Researcher: The target is a cold-shock DNA-binding domain protein: MFKNTVLKMGRVKWYDQAEGYGVISPVDGSDEIYVSRRAIANTKNKSLNEGQNVEFSIYRSSHGLSAADVIAF

The starting antibody Fv, numbered sequentially along each chain, is: VH: EVQLVQSGAEVKKPGSSVKVSCKASGYTFSSYRMSWVRQAPGQGLEWMGEILPFYDITYYAQKFQGRVTITADESTSTAYMELSSLRSEDTAVYYCARYDVSEMSFDYWGQGTLVTVSS VL: NFMLTQPHSVSESPGKTVTISCTRSSGSFLRLGVQWYQQRPGSAPTTVIYRGNKRPSGVPDRFSGSIDSSSNSASLTISGLKTEDEADYYCQSLDISVPRHVFGGGTKLTVL

Structure prediction before any mutation:
């Protein structure tokens, strides 16, 4: 199993700042994907806002699929 | 409108396998995860596993690892669940359920398929 | 791994309010990661609460959800009980880093 290094574009569907997680909607029509605070590359306070455009990669493990290296702009 | 239509009821002998189908319509099949959830008579709901059709990735509940196989055919918008080495404890209604990641919920369910395992 | 524990049954009179609890055995609830499903006899479940406290379209506002972090429990509250609310209710949660969904054991609601 390997980390998918192809960068994807998406939009933040929602993000809960208190809980530190949310959902990204990829523009390519793939499944929506969870994002945690830990996965957010340093842009402001490691937080996301609904509607932000993001660039991210897919992290796949035996335990699940999540967003990684998330950069908001 | 979203619909999930499952194959008909089955009667099986212990030790055999069953494969239940779930045909989806009314949405982009590959954009949503599909889970299988079963319910034994008089009992609660039990999650078995899921498939992410866009990636063709599956995840199974530990209890069913090794006995369950979940597949999908995007050309027919159909998901399948196969359970092997059946026992009487596997008698249950088997549901497919679409999972919406952003809602964090199973928003549409199939009608259920009764699988009866009797000796 | 964790379990979700619900009371086996609850009952209450029409017009009154009932609360159904859901307690997580280990690890903290994700506050938005609790869903509630209603199942009538012979039917598939339907969502009545998602993301902790949100209602799908068509679900009356007398259905509400909450989470109490201090007791590691979630609650479904149904006010103004109607006989049509008589059903089985299941809570469900997950860990977002592991694709594992857990259902509570279910609660039979009787409206007398």
């Amino acid at each position: 199993m390997f980390k998918n290094t192809v960068l994807k574009m998406g939009r933040v569907k929602w993000y809960d700042q208190a809980e530190g997680y949310g959902v990204i909607s990829p523009v390519d029509g793939s499944d929506e994907i969870y994002v945690s605070r830990r996965a957010i590359a340093n842009t402001k306070n490691k937080s996301l806002n609904e509607g932000q455009n993001v660039e991210f990669s897919i992290y796949r493990s035996s335990h699940g699929l999540s967003a990684a290296d998330v950069i908001a702009f | 409108e979203v619909q999930l239509v499952q194959s008909g009821a089955e009667v099986k002998k212990p030790g055999s396998s069953v494969k239940v189908s779930c045909k989806a319509s009314g949405y982009t099949f590959s954009s949503y995860r599909m889970s299988w959830v079963r319910q034994a008579p008089g009992q609660g709901l039990e999650w078995m596993g899921e498939i992410l059709p866009f990636y063709d990735i599956t995840y199974y509940a530990q209890k069913f690892q090794g006995r369950v196989t979940i597949t999908a055919d995007e050309s027919t918008s159909t998901a399948y669940m196969e359970l092997s080495s059946l026992r009487s404890e596997d008698t249950a209604v088997y549901y497919c359920a679409r999972y919406d990641v952003s809602e964090m919920s199973f928003d549409y369910w199939g009608q259920g398929t009764l699988v009866t395992v009797s000796s | 791994n964790f379990m979700l524990t619900q009371p086996h049954s609850v009952s209450e009179s029409p017009g009154k309010t009932v609360t159904i609890s859901c307690t997580r055995s280990s690890g903290s609830f994700l506050r938005l990661g609790v869903q509630w499903y209603q199942q009538r006899p012979g039917s598939a479940p339907t969502t009545v609460i998602y993301r902790g406290n949100k209602r799908p379209s068509g679900v009356p506002d007398r259905f509400s959800g909450s989470i109490d972090s201090s007791s590691n429990s979630a609650s479904l509250t149904i006010s103004g009980l109607k006989t049509e609310d008589e059903a089985d209710y299941y809570c469900q949660s997950l860990d977002i880093s592991v694709p594992r969904h857990v259902f509570g054991g279910g609660t039979k609601l009787t409206v007398l």

Modeller: All structures and binding changes here are computed predictions, not measurements.

Researcher: What do light R51Y in CDR-L2 and light S97I in CDR-L3 do?

Modeller: They are expected to hurt badly. In the starting design, our template until something beats it, light Arg51 rests against target Trp14, while light Ser97 grazes target His63 and Gly64. The candidate has no reliable predicted placement, so I cannot say which swap is responsible.

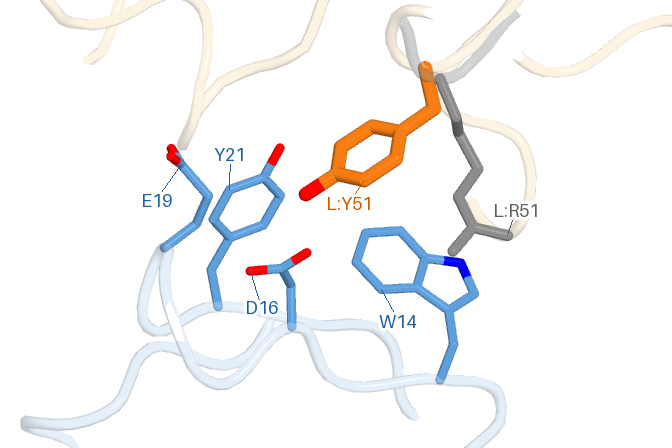
Light R51Y overlaid on the template's pose, with the old side chain gray, the new one orange, and target Trp14, Asp16, Glu19 and Tyr21 blue. Throughout, dashed lines are the polar contacts of just the one model drawn; a bond that most other predictions lack is treated as absent in the text.

Researcher: How about heavy V101L with light I96F?

Modeller: Expect that pair to hurt a great deal. Heavy Val101 in CDR-H3 nestles against target strand residues Val23, Ile33 and Tyr34, along with Glu32. Light Ile96 lies against target Tyr21 and Tyr34. Both swaps stay hydrophobic but add bulk, so crowding is plausible, though no dependable structure confirms it.

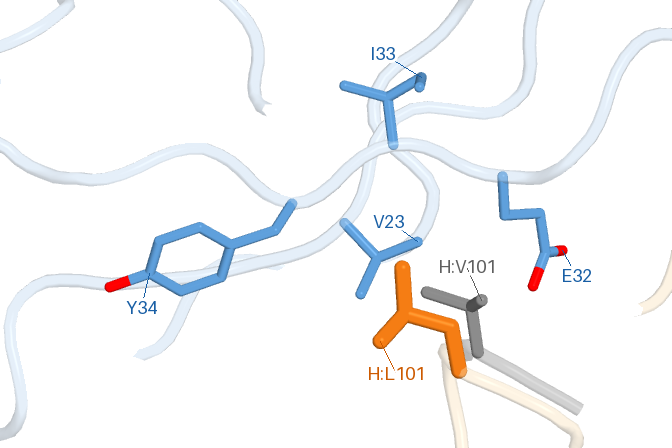
Heavy V101L beside target Val23, Glu32, Ile33 and Tyr34.

Researcher: What happens with heavy S30L, F54S and Y59W?

Modeller: Together they are predicted to hurt severely. Heavy Ser30 is marginal, but in CDR-H2, Phe54 covers target Gly29 and Ser30, and Tyr59 hydrogen-bonds to the target backbone at Ser61 and Gly64. Serine offers little packing surface and tryptophan lacks tyrosine's hydroxyl. Either could explain why no convincing complex emerges.

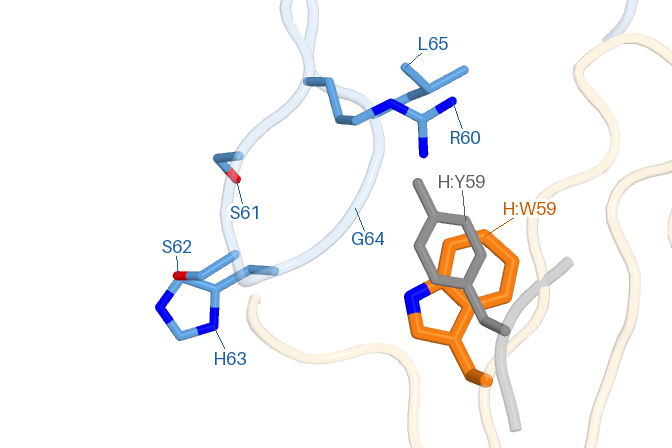
Heavy Y59W along the target stretch from Arg60 to Leu65.

Researcher: And heavy L52I with light L94V?

Modeller: This candidate is expected to help, and it becomes the template. Heavy Ile52 keeps leucine's contact with target Leu65 but leaves target Asp31. The shorter light Val94 no longer steadily reaches target Tyr34, and heavy Ser102 stops packing against target Lys13. Moving a hydrophobic group away from an acid may be useful, but these losses do not really explain the gain.

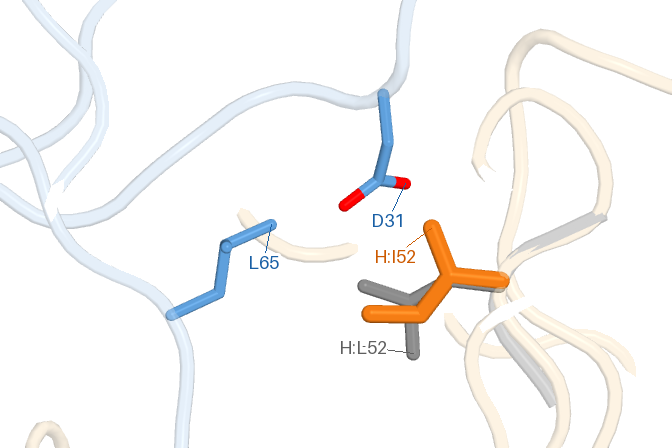
Heavy L52I near target Asp31 and Leu65.

Researcher: What about heavy Y55E and V101W?

Modeller: They are expected to hurt sharply, leaving the binding arrangement uncertain. Heavy Tyr55 hydrogen-bonds to target Lys8 and leans on target Ser30 and Leu65. Glutamate could pair with the lysine, but sacrifices the ring near an acidic target loop. Tryptophan may also be too large for the space heavy Val101 occupies.

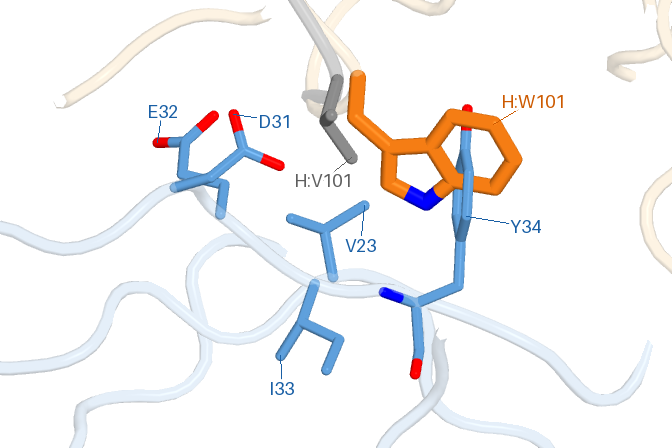
Heavy V101W overlaid on the template's pose near target Val23, Glu32, Ile33 and Tyr34.

Researcher: Suppose the swaps are heavy F54T, heavy M104F and light I96W.

Modeller: The prediction is that they hurt greatly. Heavy Met104 fits among target Trp14, Tyr21 and Tyr34, where a flexible chain may settle more easily than a rigid ring. Light Ile96 grows beside those same tyrosines, while heavy Phe54 loses the ring covering target Gly29 and Ser30. Without a trustworthy structure, the cause stays open.

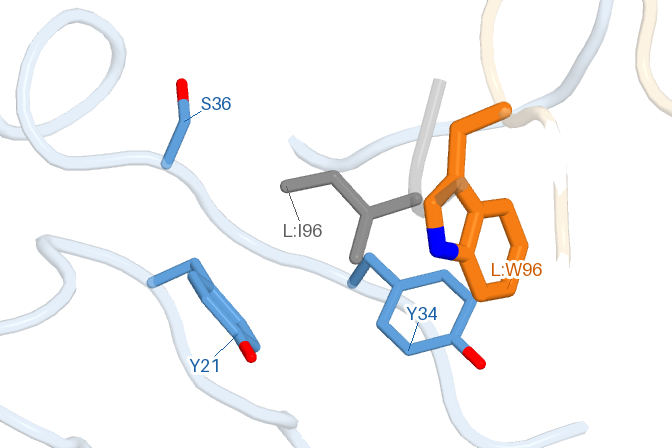
Light I96W overlaid on the template's pose beside target Tyr21, Tyr34 and Ser36.

Researcher: How do heavy S31L and light V98Q fare?

Modeller: They are expected to hurt. Heavy Ser31 in CDR-H1 hydrogen-bonds to the backbone of target Gly29, whereas leucine can only rest against it. Light Gln98 makes fuller contact with target His63 than valine does, and heavy Ser102 regains its packing against target Lys13. The added packing may not repay the cost of covering a polar backbone with leucine.

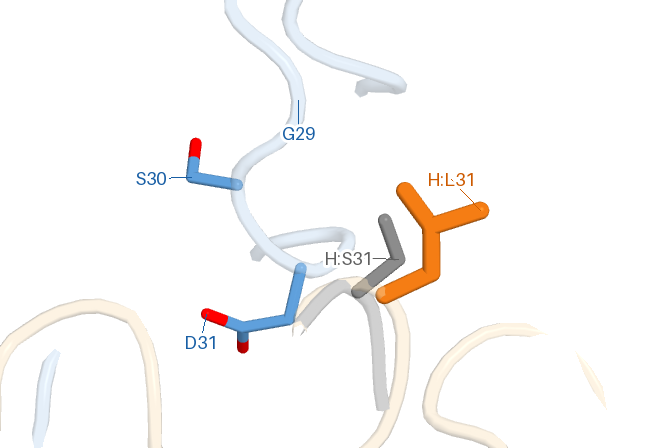
Heavy S31L next to target Gly29, Ser30 and Asp31.

Researcher: What comes of heavy M104Y with light L32V?

Modeller: That combination is predicted to hurt badly, and it yields no credible complex. Heavy Met104 and light Leu32 both touch target Trp14 and Tyr21. One swap adds a bulky ring and the other shortens a side chain, so either might spoil the fit to this aromatic patch.

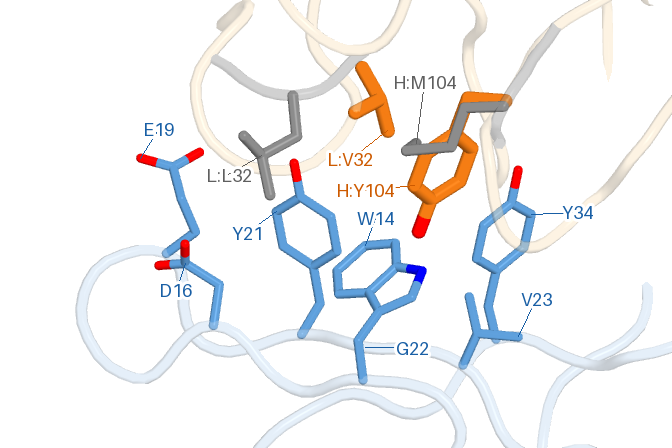
Heavy M104Y and light L32V overlaid on the template's pose around target Trp14, Asp16, Tyr21 and Tyr34.

Researcher: And heavy I52M, heavy F54Y and light L32F?

Modeller: Expect them to hurt severely. In the template, heavy Ile52 meets target Leu65, heavy Phe54 meets target Gly29 and Ser30, and light Leu32 sits among target Trp14, Asp16 and Tyr21. Each replacement is longer or bulkier, but the candidate's placement is too uncertain to locate any clash.

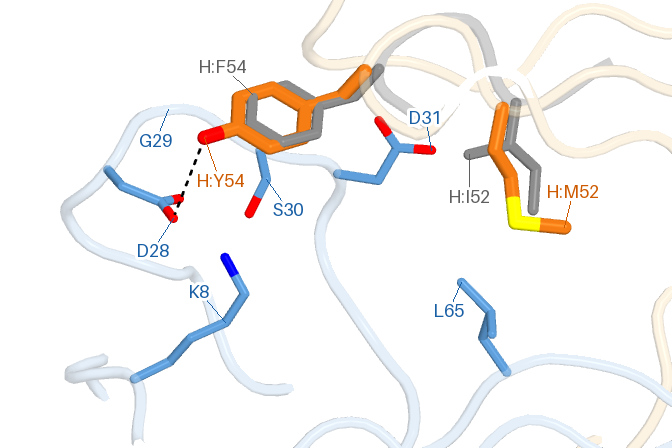
Heavy F54Y and I52M near target Lys8, Asp28 through Asp31, and Leu65.

Researcher: What do heavy S30R and S102D do?

Modeller: They are expected to hurt a great deal. Heavy Ser30 only skims the target, but heavy Ser102 hydrogen-bonds to target Lys13 and Glu32. Aspartate there might attract the lysine, yet it would also face the negative glutamate. Repulsion is my inference, since no reliable complex is predicted.

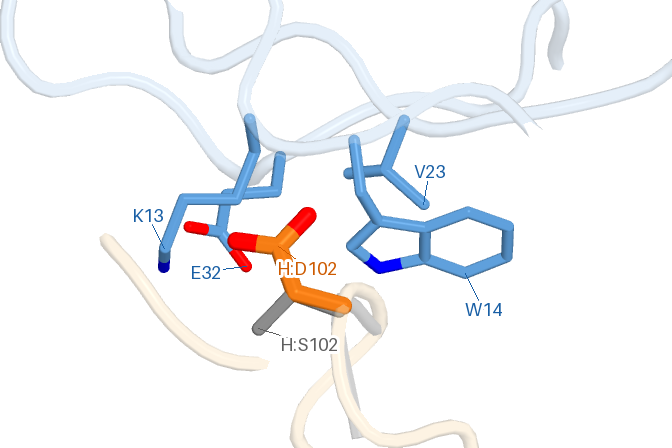
Heavy S102D overlaid on the template's pose among target Lys13, Trp14, Val23 and Glu32.

Researcher: How about heavy F54A with V101L?

Modeller: This pair is predicted to hurt sharply, with no settled binding arrangement. Alanine removes the ring lying over target Gly29 and Ser30, and leucine changes the shape facing target Val23 and Ile33. Every candidate enlarging heavy Val101 fares poorly, suggesting a tight space, though each carries another swap.

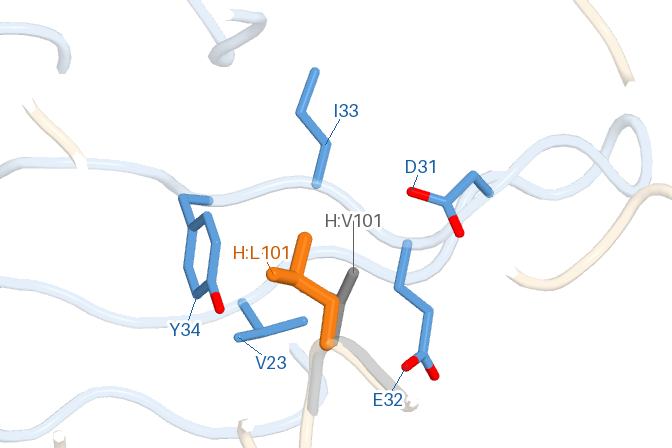
Heavy V101L overlaid on the template's pose beside target Val23 and Asp31 through Tyr34.

Researcher: What is the outlook for light R51W and P99Q?

Modeller: They are expected to hurt greatly. Light Pro99 sits against target His63 and Gly64, and glutamine could loosen CDR-L3. Light Arg51 may offer target Trp14 a cation–π attraction that neither tyrosine nor tryptophan supplies. There is no dependable structure to check either idea.

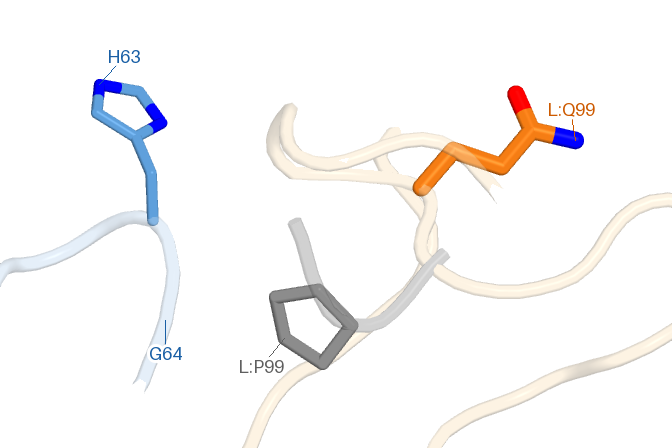
Light P99Q overlaid on the template's pose by target His63 and Gly64.

Researcher: And heavy Y32H with D100V?

Modeller: These are expected to help, and both enter the template. Heavy Asp100 sits close to target Glu32, acid against acid, while neutral valine just brushes it. Heavy residue 32 grazes target Asp31 before and after. Relief of repulsion plausibly outweighs the losses elsewhere: hydrogen bonds from heavy Ser31 to target Gly29 and heavy Ser102 to target Lys13, and packing between light Leu30 and target Tyr21.

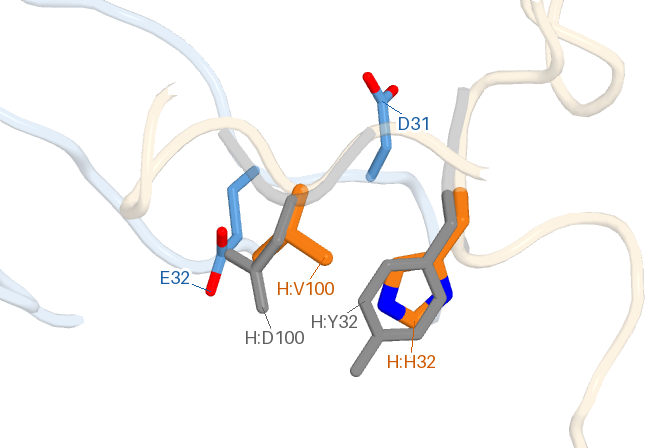
Heavy D100V and Y32H beside target Asp31 and Glu32.

Researcher: What happens with light L30S, I96F and P99Y?

Modeller: The trio is predicted to help, making this the new template. Where light Leu30 hardly reaches target Glu19, serine hydrogen-bonds to it and to target Tyr21. Light Phe96 gives up target Tyr21, keeps Tyr34 and gains a backbone hydrogen bond with His63. Light Tyr99 retains proline's contacts and bonds backbone to backbone with target Ser62, perhaps using the amide hydrogen that proline lacks.

Nearby, light Arg31 gains a salt bridge to target Asp16, and light Leu32 gains packing against target Trp14 and Glu19, although heavy Tyr59 leaves target Ser62. No single swap can take the credit, but phenylalanine is evidently acceptable at light 96 here, which casts more suspicion on its earlier partner, heavy V101L.

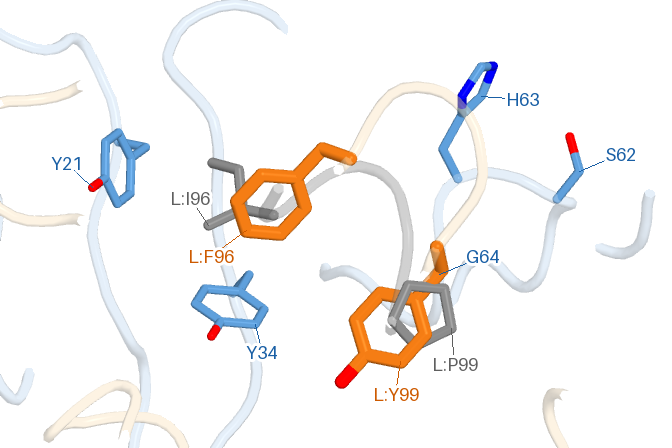
Light P99Y and I96F with target Tyr21, Tyr34, Ser62, His63 and Gly64.

Researcher: How do heavy R33S and M104L compare?

Modeller: They are expected to make little difference, so the template stays. Heavy Arg33's salt bridge to target Asp31 gives way to a backbone hydrogen bond. Heavy Leu104 keeps target Tyr34 but loses Trp14 and Tyr21, and light Leu32 also loses target Tyr21. The contacts do not explain why this costs so little.

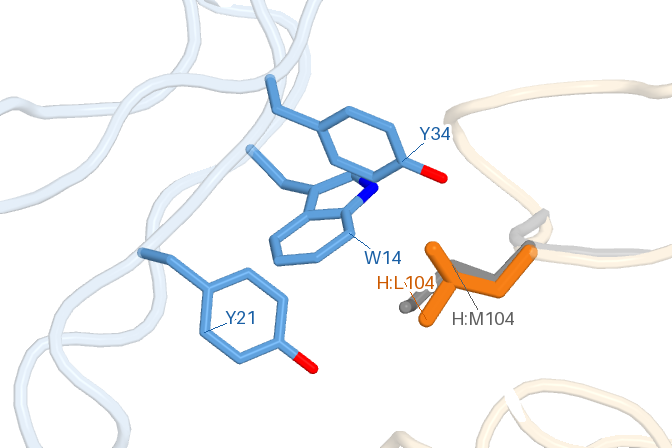
Heavy M104L among target Trp14, Tyr21 and Tyr34.

Researcher: What about heavy H32Y with light R31K?

Modeller: Predicted binding is about the same, and neither swap is kept. Light Lys31 loses arginine's salt bridges to target Asp16 and Glu19. Heavy Tyr32 still only skims target Asp31, while heavy Ser31 recovers its hydrogen bond to target Gly29. The effects may cancel, or those salt bridges may be worth less than they appear.

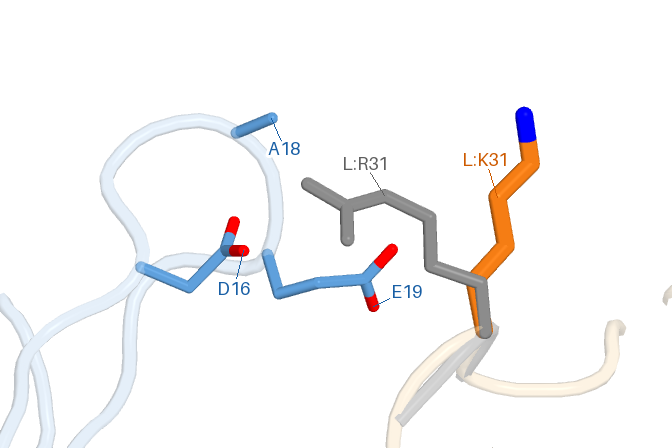
Light R31K near target Asp16, Ala18 and Glu19.

Researcher: And heavy F54Y with light F96W?

Modeller: The pair is expected to be neutral, leaving the template unchanged. Heavy Tyr54 preserves the packing on target Gly29 and Ser30 and adds a hydrogen bond to target Asp28. Light Trp96 makes the same contacts as phenylalanine. Both residues appear in earlier, much poorer candidates, so their companion swaps or surroundings may account for those results.

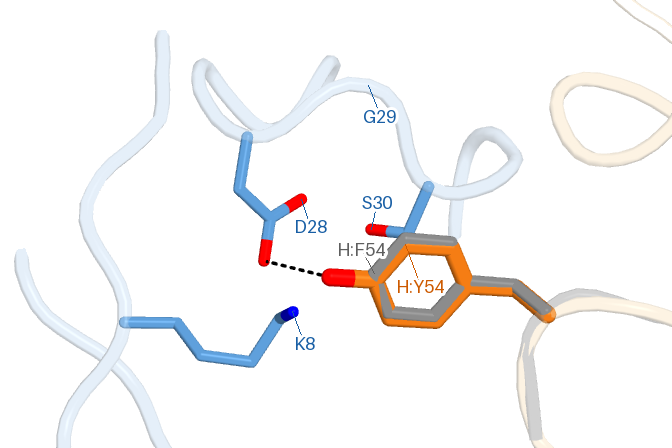
Heavy F54Y beside target Lys8, Asp28, Gly29 and Ser30.

Researcher: Which design ranks best overall?

Modeller: The template carrying heavy Y32H, L52I and D100V with light L30S, L94V, I96F and P99Y. Its interface is confidently modelled, and it is predicted to bind far better than the start: VH: EVQLVQSGAEVKKPGSSVKVSCKASGYTFSSHRMSWVRQAPGQGLEWMGEIIPFYDITYYAQKFQGRVTITADESTSTAYMELSSLRSEDTAVYYCARYVVSEMSFDYWGQGTLVTVSS VL: NFMLTQPHSVSESPGKTVTISCTRSSGSFSRLGVQWYQQRPGSAPTTVIYRGNKRPSGVPDRFSGSIDSSSNSASLTISGLKTEDEADYYCQSVDFSVYRHVFGGGTKLTVL

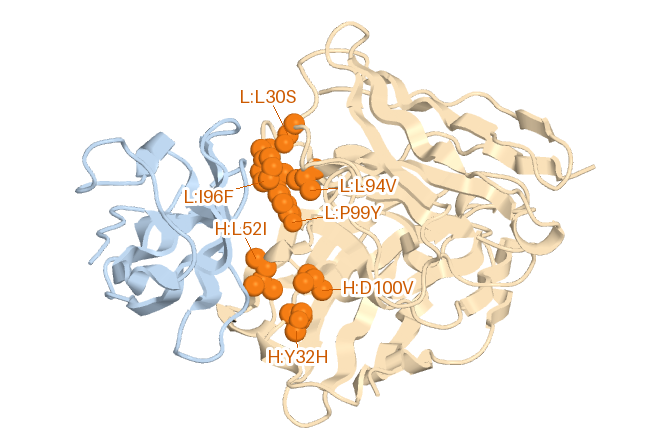
The whole final complex, with the target pale blue, the binder pale orange, and side chains that differ from the start as orange spheres.

Researcher: So what does this target want from a binder?

Modeller: On the target's strand face around Trp14, Tyr21, Val23 and Tyr34, the predictions favor modest hydrophobic side chains: valine at heavy 101, methionine or perhaps leucine at heavy 104, and leucine at light 32. Light 96 can take an aromatic ring, with light Arg51 against target Trp14 and heavy Tyr99 hydrogen-bonding to target Tyr34. Near target Glu32, they favor uncharged residues, namely heavy Val100 and Ser102.

Along the target's loops, they favor rings at heavy 54, 55 and 59 and light 99, plus a small hydrogen-bonding residue at light 30. Heavy Arg33 and light Arg31 complement target acids, though both seem replaceable.

They argue against enlarging heavy 101, putting rings at heavy 104 or light 51, stripping the ring from heavy 54, or placing an acid beside target Glu32. Because every candidate combines swaps, each of these preferences remains an inference.